Binder replacements against a Listeria permease EIIA domain

The target is the EIIA 1 domain of a sugar-specific permease from Listeria.

Target sequence: MNFFKKKTIIYSPGNGLIKSIDKVHDELFSTKALGDGFVLEPNESSIFAPVEGTITSIFPTKHAISIKTASNLEVLIHIGIDTVELDGKGFNLKVKEGTKVTKETEIVEVDFPFLESNGKDTDVIVIFTNLKEKPLAITEGLMKVNQEIGTIK

Starting minibinder, 89 residues: MKEIILFNLEEIKYLYKEFKKAPPDKQEKILKKMQRFNNLLPAELRKIEEEINPEQFEKLLKVIKKKVDKIIKKVKEKEREREKEKEKQ

Predicted complex (target, then binder):
Amino acid sequence: MNFFKKKTIIYSPGNGLIKSIDKVHDELFSTKALGDGFVLEPNESSIFAPVEGTITSIFPTKHAISIKTASNLEVLIHIGIDTVELDGKGFNLKVKEGTKVTKETEIVEVDFPFLESNGKDTDVIVIFTNLKEKPLAITEGLMKVNQEIGTIK
Amino acid sequence: MKEIILFNLEEIKYLYKEFKKAPPDKQEKILKKMQRFNNLLPAELRKIEEEINPEQFEKLLKVIKKKVDKIIKKVKEKEREREKEKEKQ
């Protein structure tokens, strides 16, 4: 019990397929150069917070959102690849910097057909940027939003 | 931290898309903005060098350099194409 009080629970940020970050079609993510993580292949537009914490930054083009947990874990949610080129189009933010989030908090609604029509991958990439040597074990497969898929102690 | 590095890299990508669409008189301003973000990358990388192991740092450096060099090459090709079009006029 006591050794779990700093545990961070990881939730699926949406309905869809949870897969390994090494499957991403961009070396910056797939080689874990920014950190270990996982990917959601979403089948619905609503994307939720994968960890509980506080929104610390949102890129001006709305495709990347950062969360900091109570245990100071830093989590980056990056939607798609080269989606900075969309200049914010296709992203409907539901939060702002300083918003406290739970697994039930929608952070962004994404027009994935629009992303696809502009030639963009739609993977929702979740990266733990300061995990260092802590192990990350993510349950892969089809998941429902808010489903627990892993923990970080 | 690493997200600042990502931000700088992605601003270069965004500005390259704008560079491709822009008329010649605006292309110089966009290129200068791209150069400013590229010039910030070494300093941001140095800030994290002590936070991550050398193999991970070299991996990050290699990926960033590959992506930036690809964009620089495309910019030079576009500038050459514009020079050739001007000579035909």
């Amino acid at each position: 019990m006591n050794f779990f009080k700093k545990k961070t629970i990881i939730y699926s940020p949406g309905n869809g397929l949870i897969k390994s970050i090494d499957k991403v079609h961009d070396e910056l993510f797939s080689t874990k150069a920014l950190g270990d993580g996982f990917v959601l292949e979403p089948n619905e537009s609503s994307i939720f917070a994968p960890v509980e914490g506080t929104i610390t930054s949102i890129f001006p083009t709305k495709h990347a959102i950062s969360i900091k947990t109570a245990s100071n874990l830093e989590v980056l949610i990056h939607i798609g690849i080269d989606t900075v080129e969309l200049d914010g189009k296709g992203f409907n933010l539901k939060v702002k910097e300083g918003t406290k989030v739970t697994k039930e908090t929608e952070i962004v609604e994404v027009d994935f057909p629009f992303l696809e029509s502009n030639g963009k991958d739609t993977d929702v990439i979740v990266i733990f940027t300061n995990l260092k040597e802590k192990p990350l074990a993510i349950t892969e497969g089809l998941m429902k939003v808010n489903q627990e898929i892993g923990t970080i102690k | 931290m690493k997200e600042i590095i990502l931000f700088n890299l992605e601003e270069i990508k965004y500005l390259y898309k704008e560079f491709k669409k822009a008329p010649p008189d605006k292309q110089e301003k966009i290129l200068k903005k791209m150069q400013r973000f590229n010039n910030l990358l070494p300093a941001e990388l140095r800030k994290i060098e002590e936070e991550i192991n050398p193999e991970q740092f070299e991996k990050l450096l290699k990926v960033i350099k590959k992506k930036v060099d690809k964009i620089i090459k495309k910019v030079k090709e576009k500038e050459r194409e514009r020079e050739k079009e001007k000579e035909k006029q």

All structures and effects described here are model predictions, and none has been checked by experiment.

Mutant 1. L6F replaces a leucine in binder helix 1 that rests against target L34 and F59. Introducing L6F raises the binder's predicted affinity, and this mutant becomes the template, the best design so far. The ring keeps target L34 and trades F59 for L28, F29, L76 and H78, probably filling this largely hydrophobic pocket better than leucine.

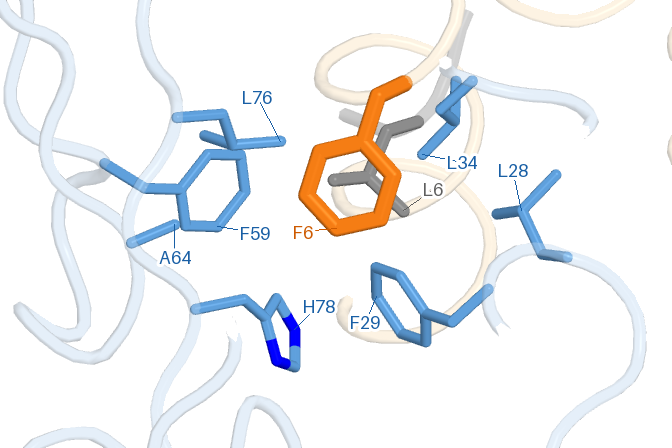
L6F, with the old side chain in gray, the new one in orange, and target L28, F29, L34, F59, A64, L76 and H78 in blue. Each close-up shows one of several predicted models, with close polar atoms joined by dashes; the text counts only contacts that most of the models share.

Mutant 2. M1Q/E3A/F6V changes M1, which grazes target E74, E3, which hydrogen-bonds to target S57 and S66, and the pocket residue F6. The binder bearing these replacements is predicted to engage the target far less tightly than the template does. A3 loses both hydrogen bonds, and V6 reaches only target L34 and L76. Either loss could contribute.

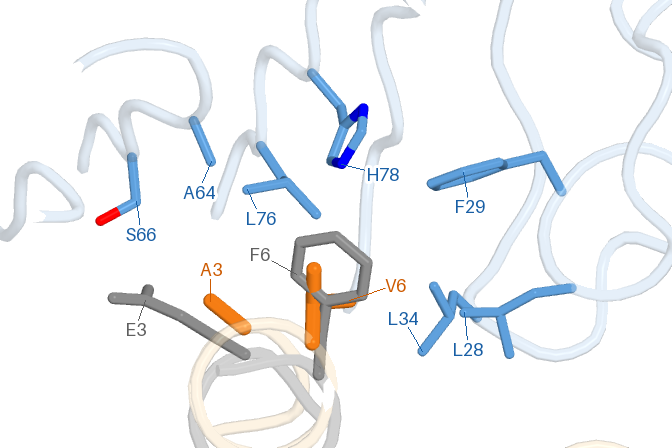
F6V and E3A with target L28, F29, L34, S66, L76 and H78.

Mutant 3. E11Q/L60M/V63K alters E11, at the edge of target F59, and two helix 3 residues: L60, against target A33, and V63, against target E27 and L28. Predicted binding trails that of the template by a wide margin. No reliable bound structure emerges, so the cause is uncertain, though lysine may suit the nonpolar target L28 poorly.

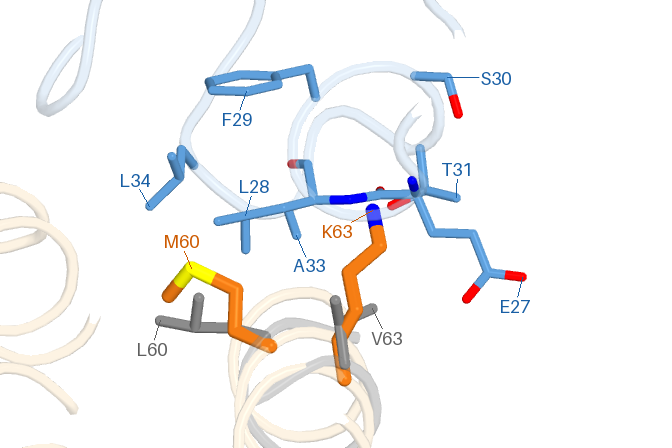
L60M and V63K laid onto the earlier design's pose, near target E27, L28 and A33.

Mutant 4. F7M replaces a helix 1 ring lying on target S57, F59 and A64. Introducing it sharply lowers predicted affinity. The binder cannot be placed with confidence. Since methionine is also hydrophobic, this surface may need the flat, rigid shape of a ring.

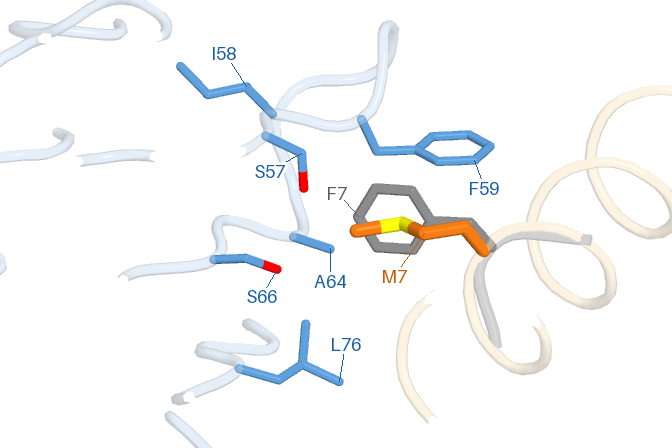
F7M with target S57, F59, A64 and L76.

Mutant 5. In K13P/N53H/K59R, the original K13 forms a salt bridge with target D82 and touches V84, loop residue N53 hydrogen-bonds to target E133, and K59 bonds to the backbone of target T31. This binder is expected to engage far less tightly than the template. Its placement is uncertain. Proline removes a charge and may distort helix 1, but its effect is not isolated.

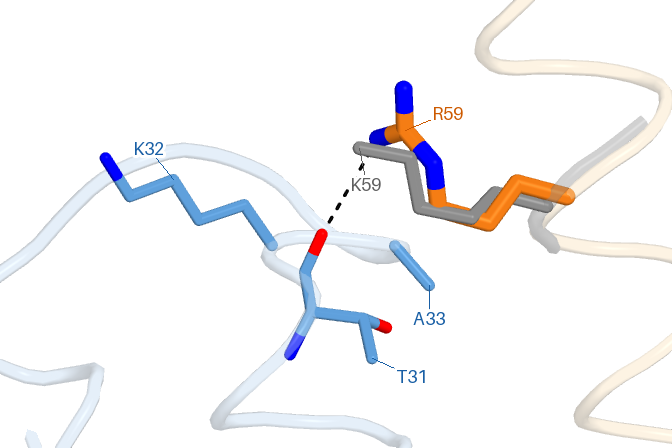
K59R with target T31, K32 and A33.

Mutant 6. F6Y/F7N/E10A changes the binder's two interface phenylalanines along with E10, which lies against target F59 and hydrogen-bonds to target H63. Computed binding falls far behind the template's. There is no dependable structure to inspect, but a hydroxyl in the pocket, a missing ring and a lost hydrogen bond are all plausible costs.

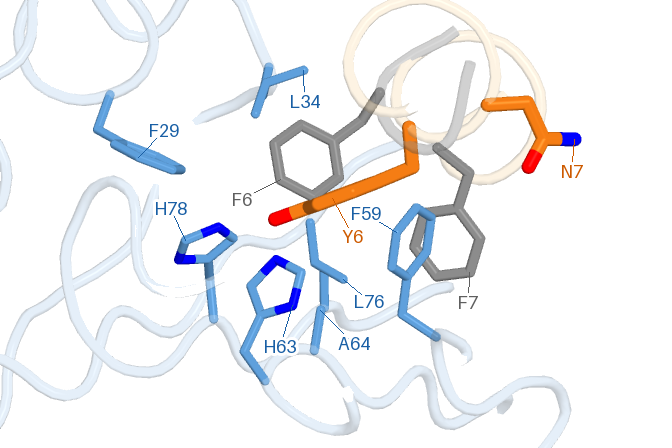
F6Y and F7N with target F29, L34, F59, L76 and H78.

Mutant 7. F6M/E11N/V63I replaces the pocket ring, the glutamate skirting target F59 and the valine on target E27 and L28. Introducing the set lowers predicted affinity. M6 retains target L34, L76 and H78 but misses L28 and F29, while N11 settles against target F59 and I63 keeps the valine's partners. A less filled pocket may be responsible, although binder N53 and Q56 also lose hydrogen bonds.

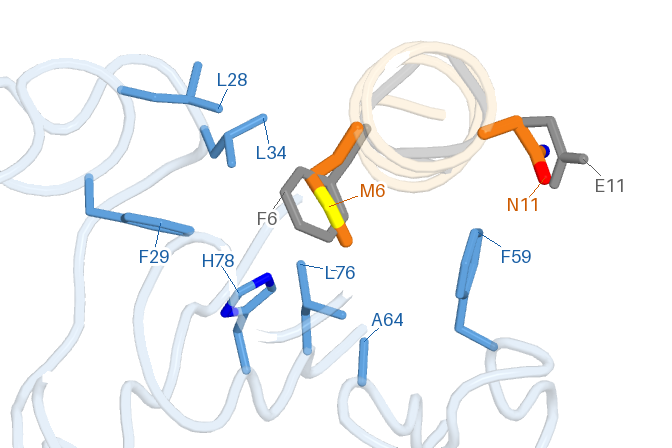
F6M and E11N with target L28, F29, L34, F59, L76 and H78.

Mutant 8. K21Q replaces a helix 1 lysine with no lasting target contact. The binder bearing it is predicted to engage about as tightly as the template, which is retained. Glutamine finds no steady partner either, which probably explains the tolerance.

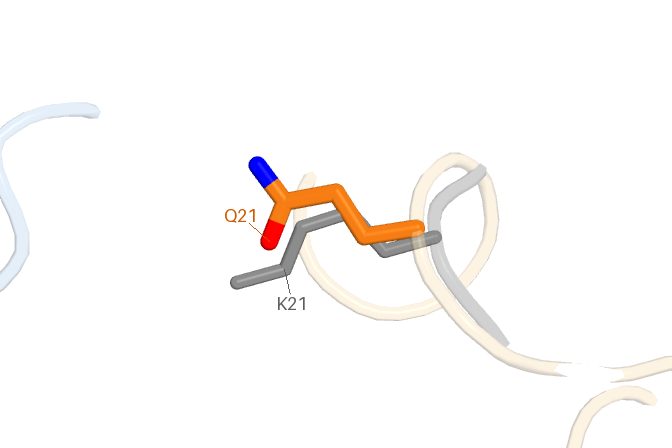
K21Q, with no target residue close enough to draw.

Mutant 9. E10P replaces the glutamate that meets target F59 and H63. Modelled binding trails the template's by a long way. No clear binding mode is found. Proline cannot reproduce the side-chain hydrogen bond and lacks the backbone NH that a helix uses, so it probably harms both contact and fold.

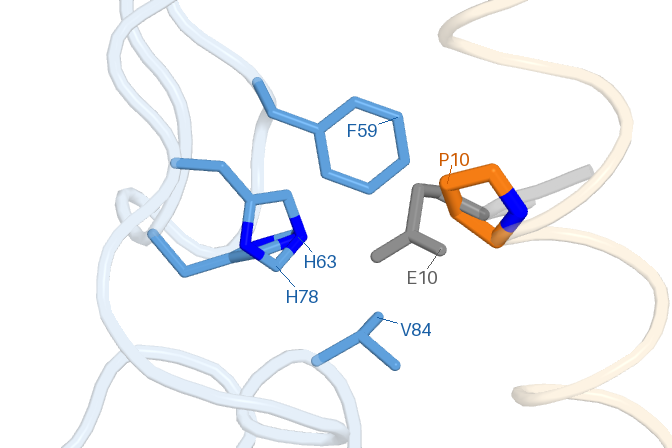
E10P with target F59, H63, H78 and V84.

Mutant 10. F7K/E10L/E51R changes F7 and E10, both against target F59, and helix 2 residue E51, which brushes target K132. Introducing these replacements greatly lowers predicted affinity. The complex is too uncertain to show contacts. Losing the ring may be enough, judging by F7M, and leucine also cannot hydrogen-bond to target H63.

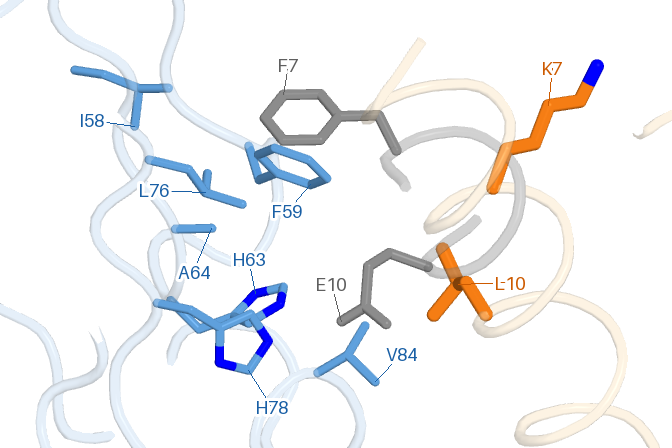
E10L and F7K with target F59, H63, A64, H78 and V84.

Mutant 11. M1R/E3Y/K17R alters M1 near target E74, E3 at target S57 and S66, and K17 against target E85. This binder is predicted to engage much less tightly than the template. It has no trustworthy placement, so contacts cannot explain the result. Tyrosine may be too bulky beside the target serines.

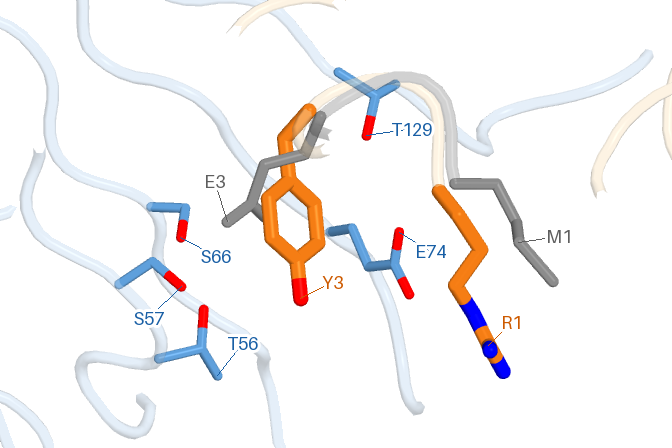
E3Y and M1R with target S57, S66, E74 and T129.

Mutant 12. K2R replaces a lysine that touches target L34 and hydrogen-bonds to its backbone. Predicted binding resembles that of the template, which stays unchanged. Arginine still touches target L34 but bonds to the backbones of A33 and T129, while binder Q56 loses its bonds to target K32 and A33. The gains and losses may cancel.

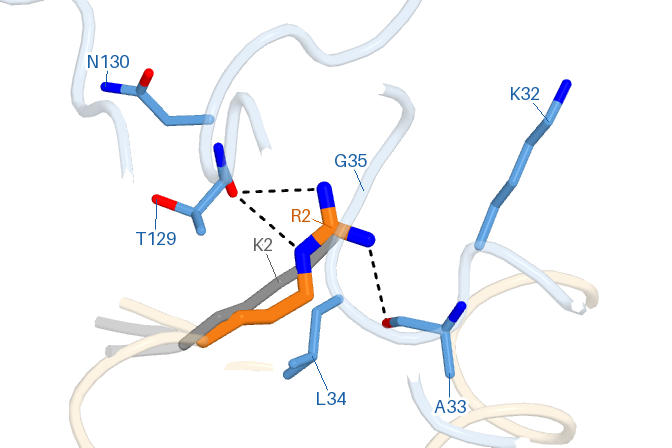
K2R with target K32, A33, L34 and T129.

Mutant 13. K2R/E10Q/L60F changes the binder residues touching target L34, H63 and A33, respectively. Introducing them lowers predicted affinity steeply. The contacts offer little explanation: R2 and Q56 behave as in mutant 12, and Q10 and F60 keep their predecessors' partners. Because K2R alone is neutral, suspicion falls on the lost charge at binder position 10, the added bulk at 60, or both.

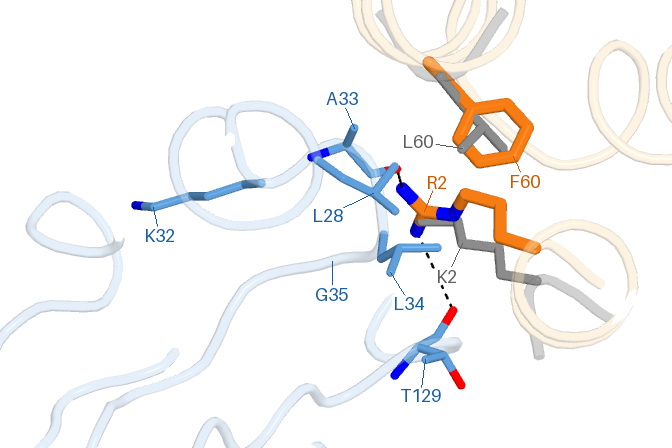
K2R and L60F with target L28, A33, L34 and T129.

Mutant 14. F7P replaces the ring on target S57, F59 and A64. Computed binding lags far behind the template's. The bound arrangement is unresolved, but proline probably both gives up the aromatic packing and disturbs helix 1.

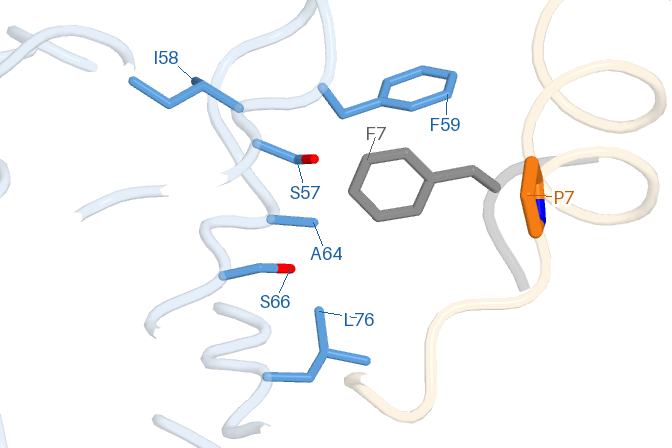
F7P laid onto the earlier design's pose, near target S57, F59 and A64.

Mutant 15. K2I/E10Y/Q56N changes three hydrogen-bonding residues: K2 bonds to the target backbone at L34, E10 to target H63, and Q56 to the target backbone at K32 and A33. This binder is expected to engage far less tightly than the template. No convincing complex results. Tyrosine may fit poorly by the target histidines, though the other replacements could contribute.

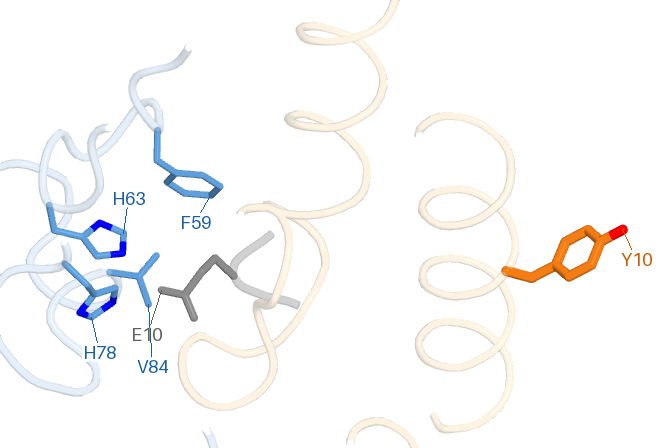
E10Y laid onto the earlier design's pose, near target F59, H63, H78 and V84.

Mutant 16. K2T/K21Q/V63I replaces the lysine on target L34, the lysine without a steady partner, and the valine on target E27 and L28. Predicted binding surpasses that of the template, and this mutant takes its place. T2 only grazes target L34 and T129, Q21 remains free, and I63 keeps the valine's partners. Binder Q56 gains packing on target A33 but loses its bond to K32. Isoleucine may cover target L28 better, but the contacts do not settle the cause: K21Q alone is neutral, and neither K2T nor V63I is tried alone.

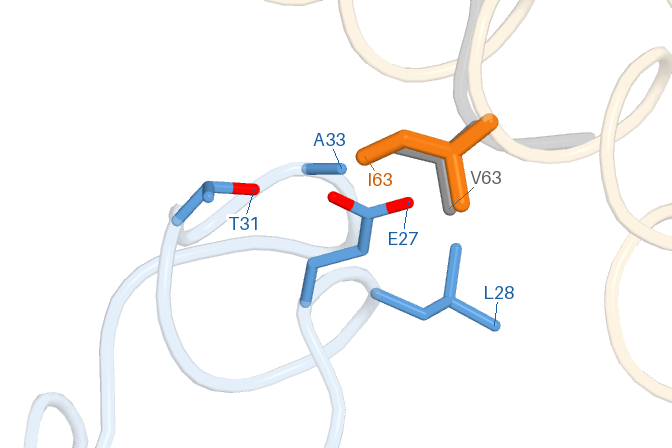
V63I with target E27, L28, T31 and A33.

The best design overall is mutant 16, which carries K2T/L6F/K21Q/V63I relative to the start. It is predicted to bind far better than the starting design, and its interface is modelled with confidence.

Final sequence: MTEIIFFNLEEIKYLYKEFKQAPPDKQEKILKKMQRFNNLLPAELRKIEEEINPEQFEKLLKIIKKKVDKIIKKVKEKEREREKEKEKQ

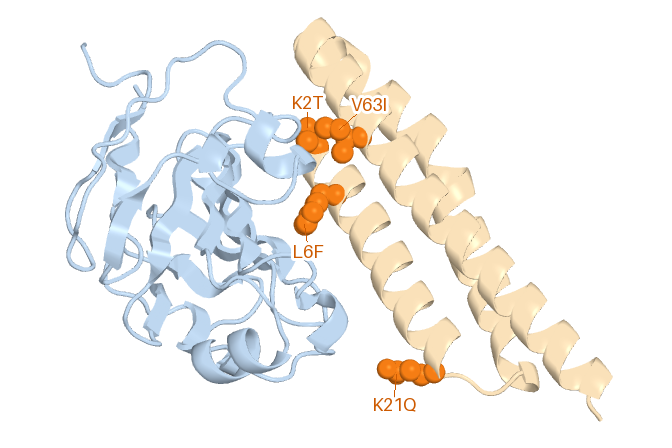
The final complex, with the target in pale blue, the binder in pale orange and the side chains that differ from the start as orange spheres.

The predictions favor a binder whose helix 1 presents two phenylalanines: F6 in the pocket of target L28, F29, L34, L76 and H78, and F7 across target S57, F59 and A64. Single replacements support both choices. Beside them, glutamate is favored at position 10, hydrogen-bonded to target H63. Every mutant that changes it fares far worse, although only proline is tried alone.

Around this core, the evidence comes from modelled contacts and combined replacements. The favored design keeps polar partners for the target's rim: binder E3 for target S66, binder Y14 for target D87, and binder K13, K66 and K67 for the acidic target residues D82, E27 and D26. In helix 3, binder Q56 and K59 hydrogen-bond to the target backbone, while the aliphatic L60 and I63 cover target A33 and L28. Binder positions 2 and 21 tolerate some polar alternatives. The predictions argue against proline in helix 1, nonaromatic side chains at 6 or 7, and removing the acid at 10.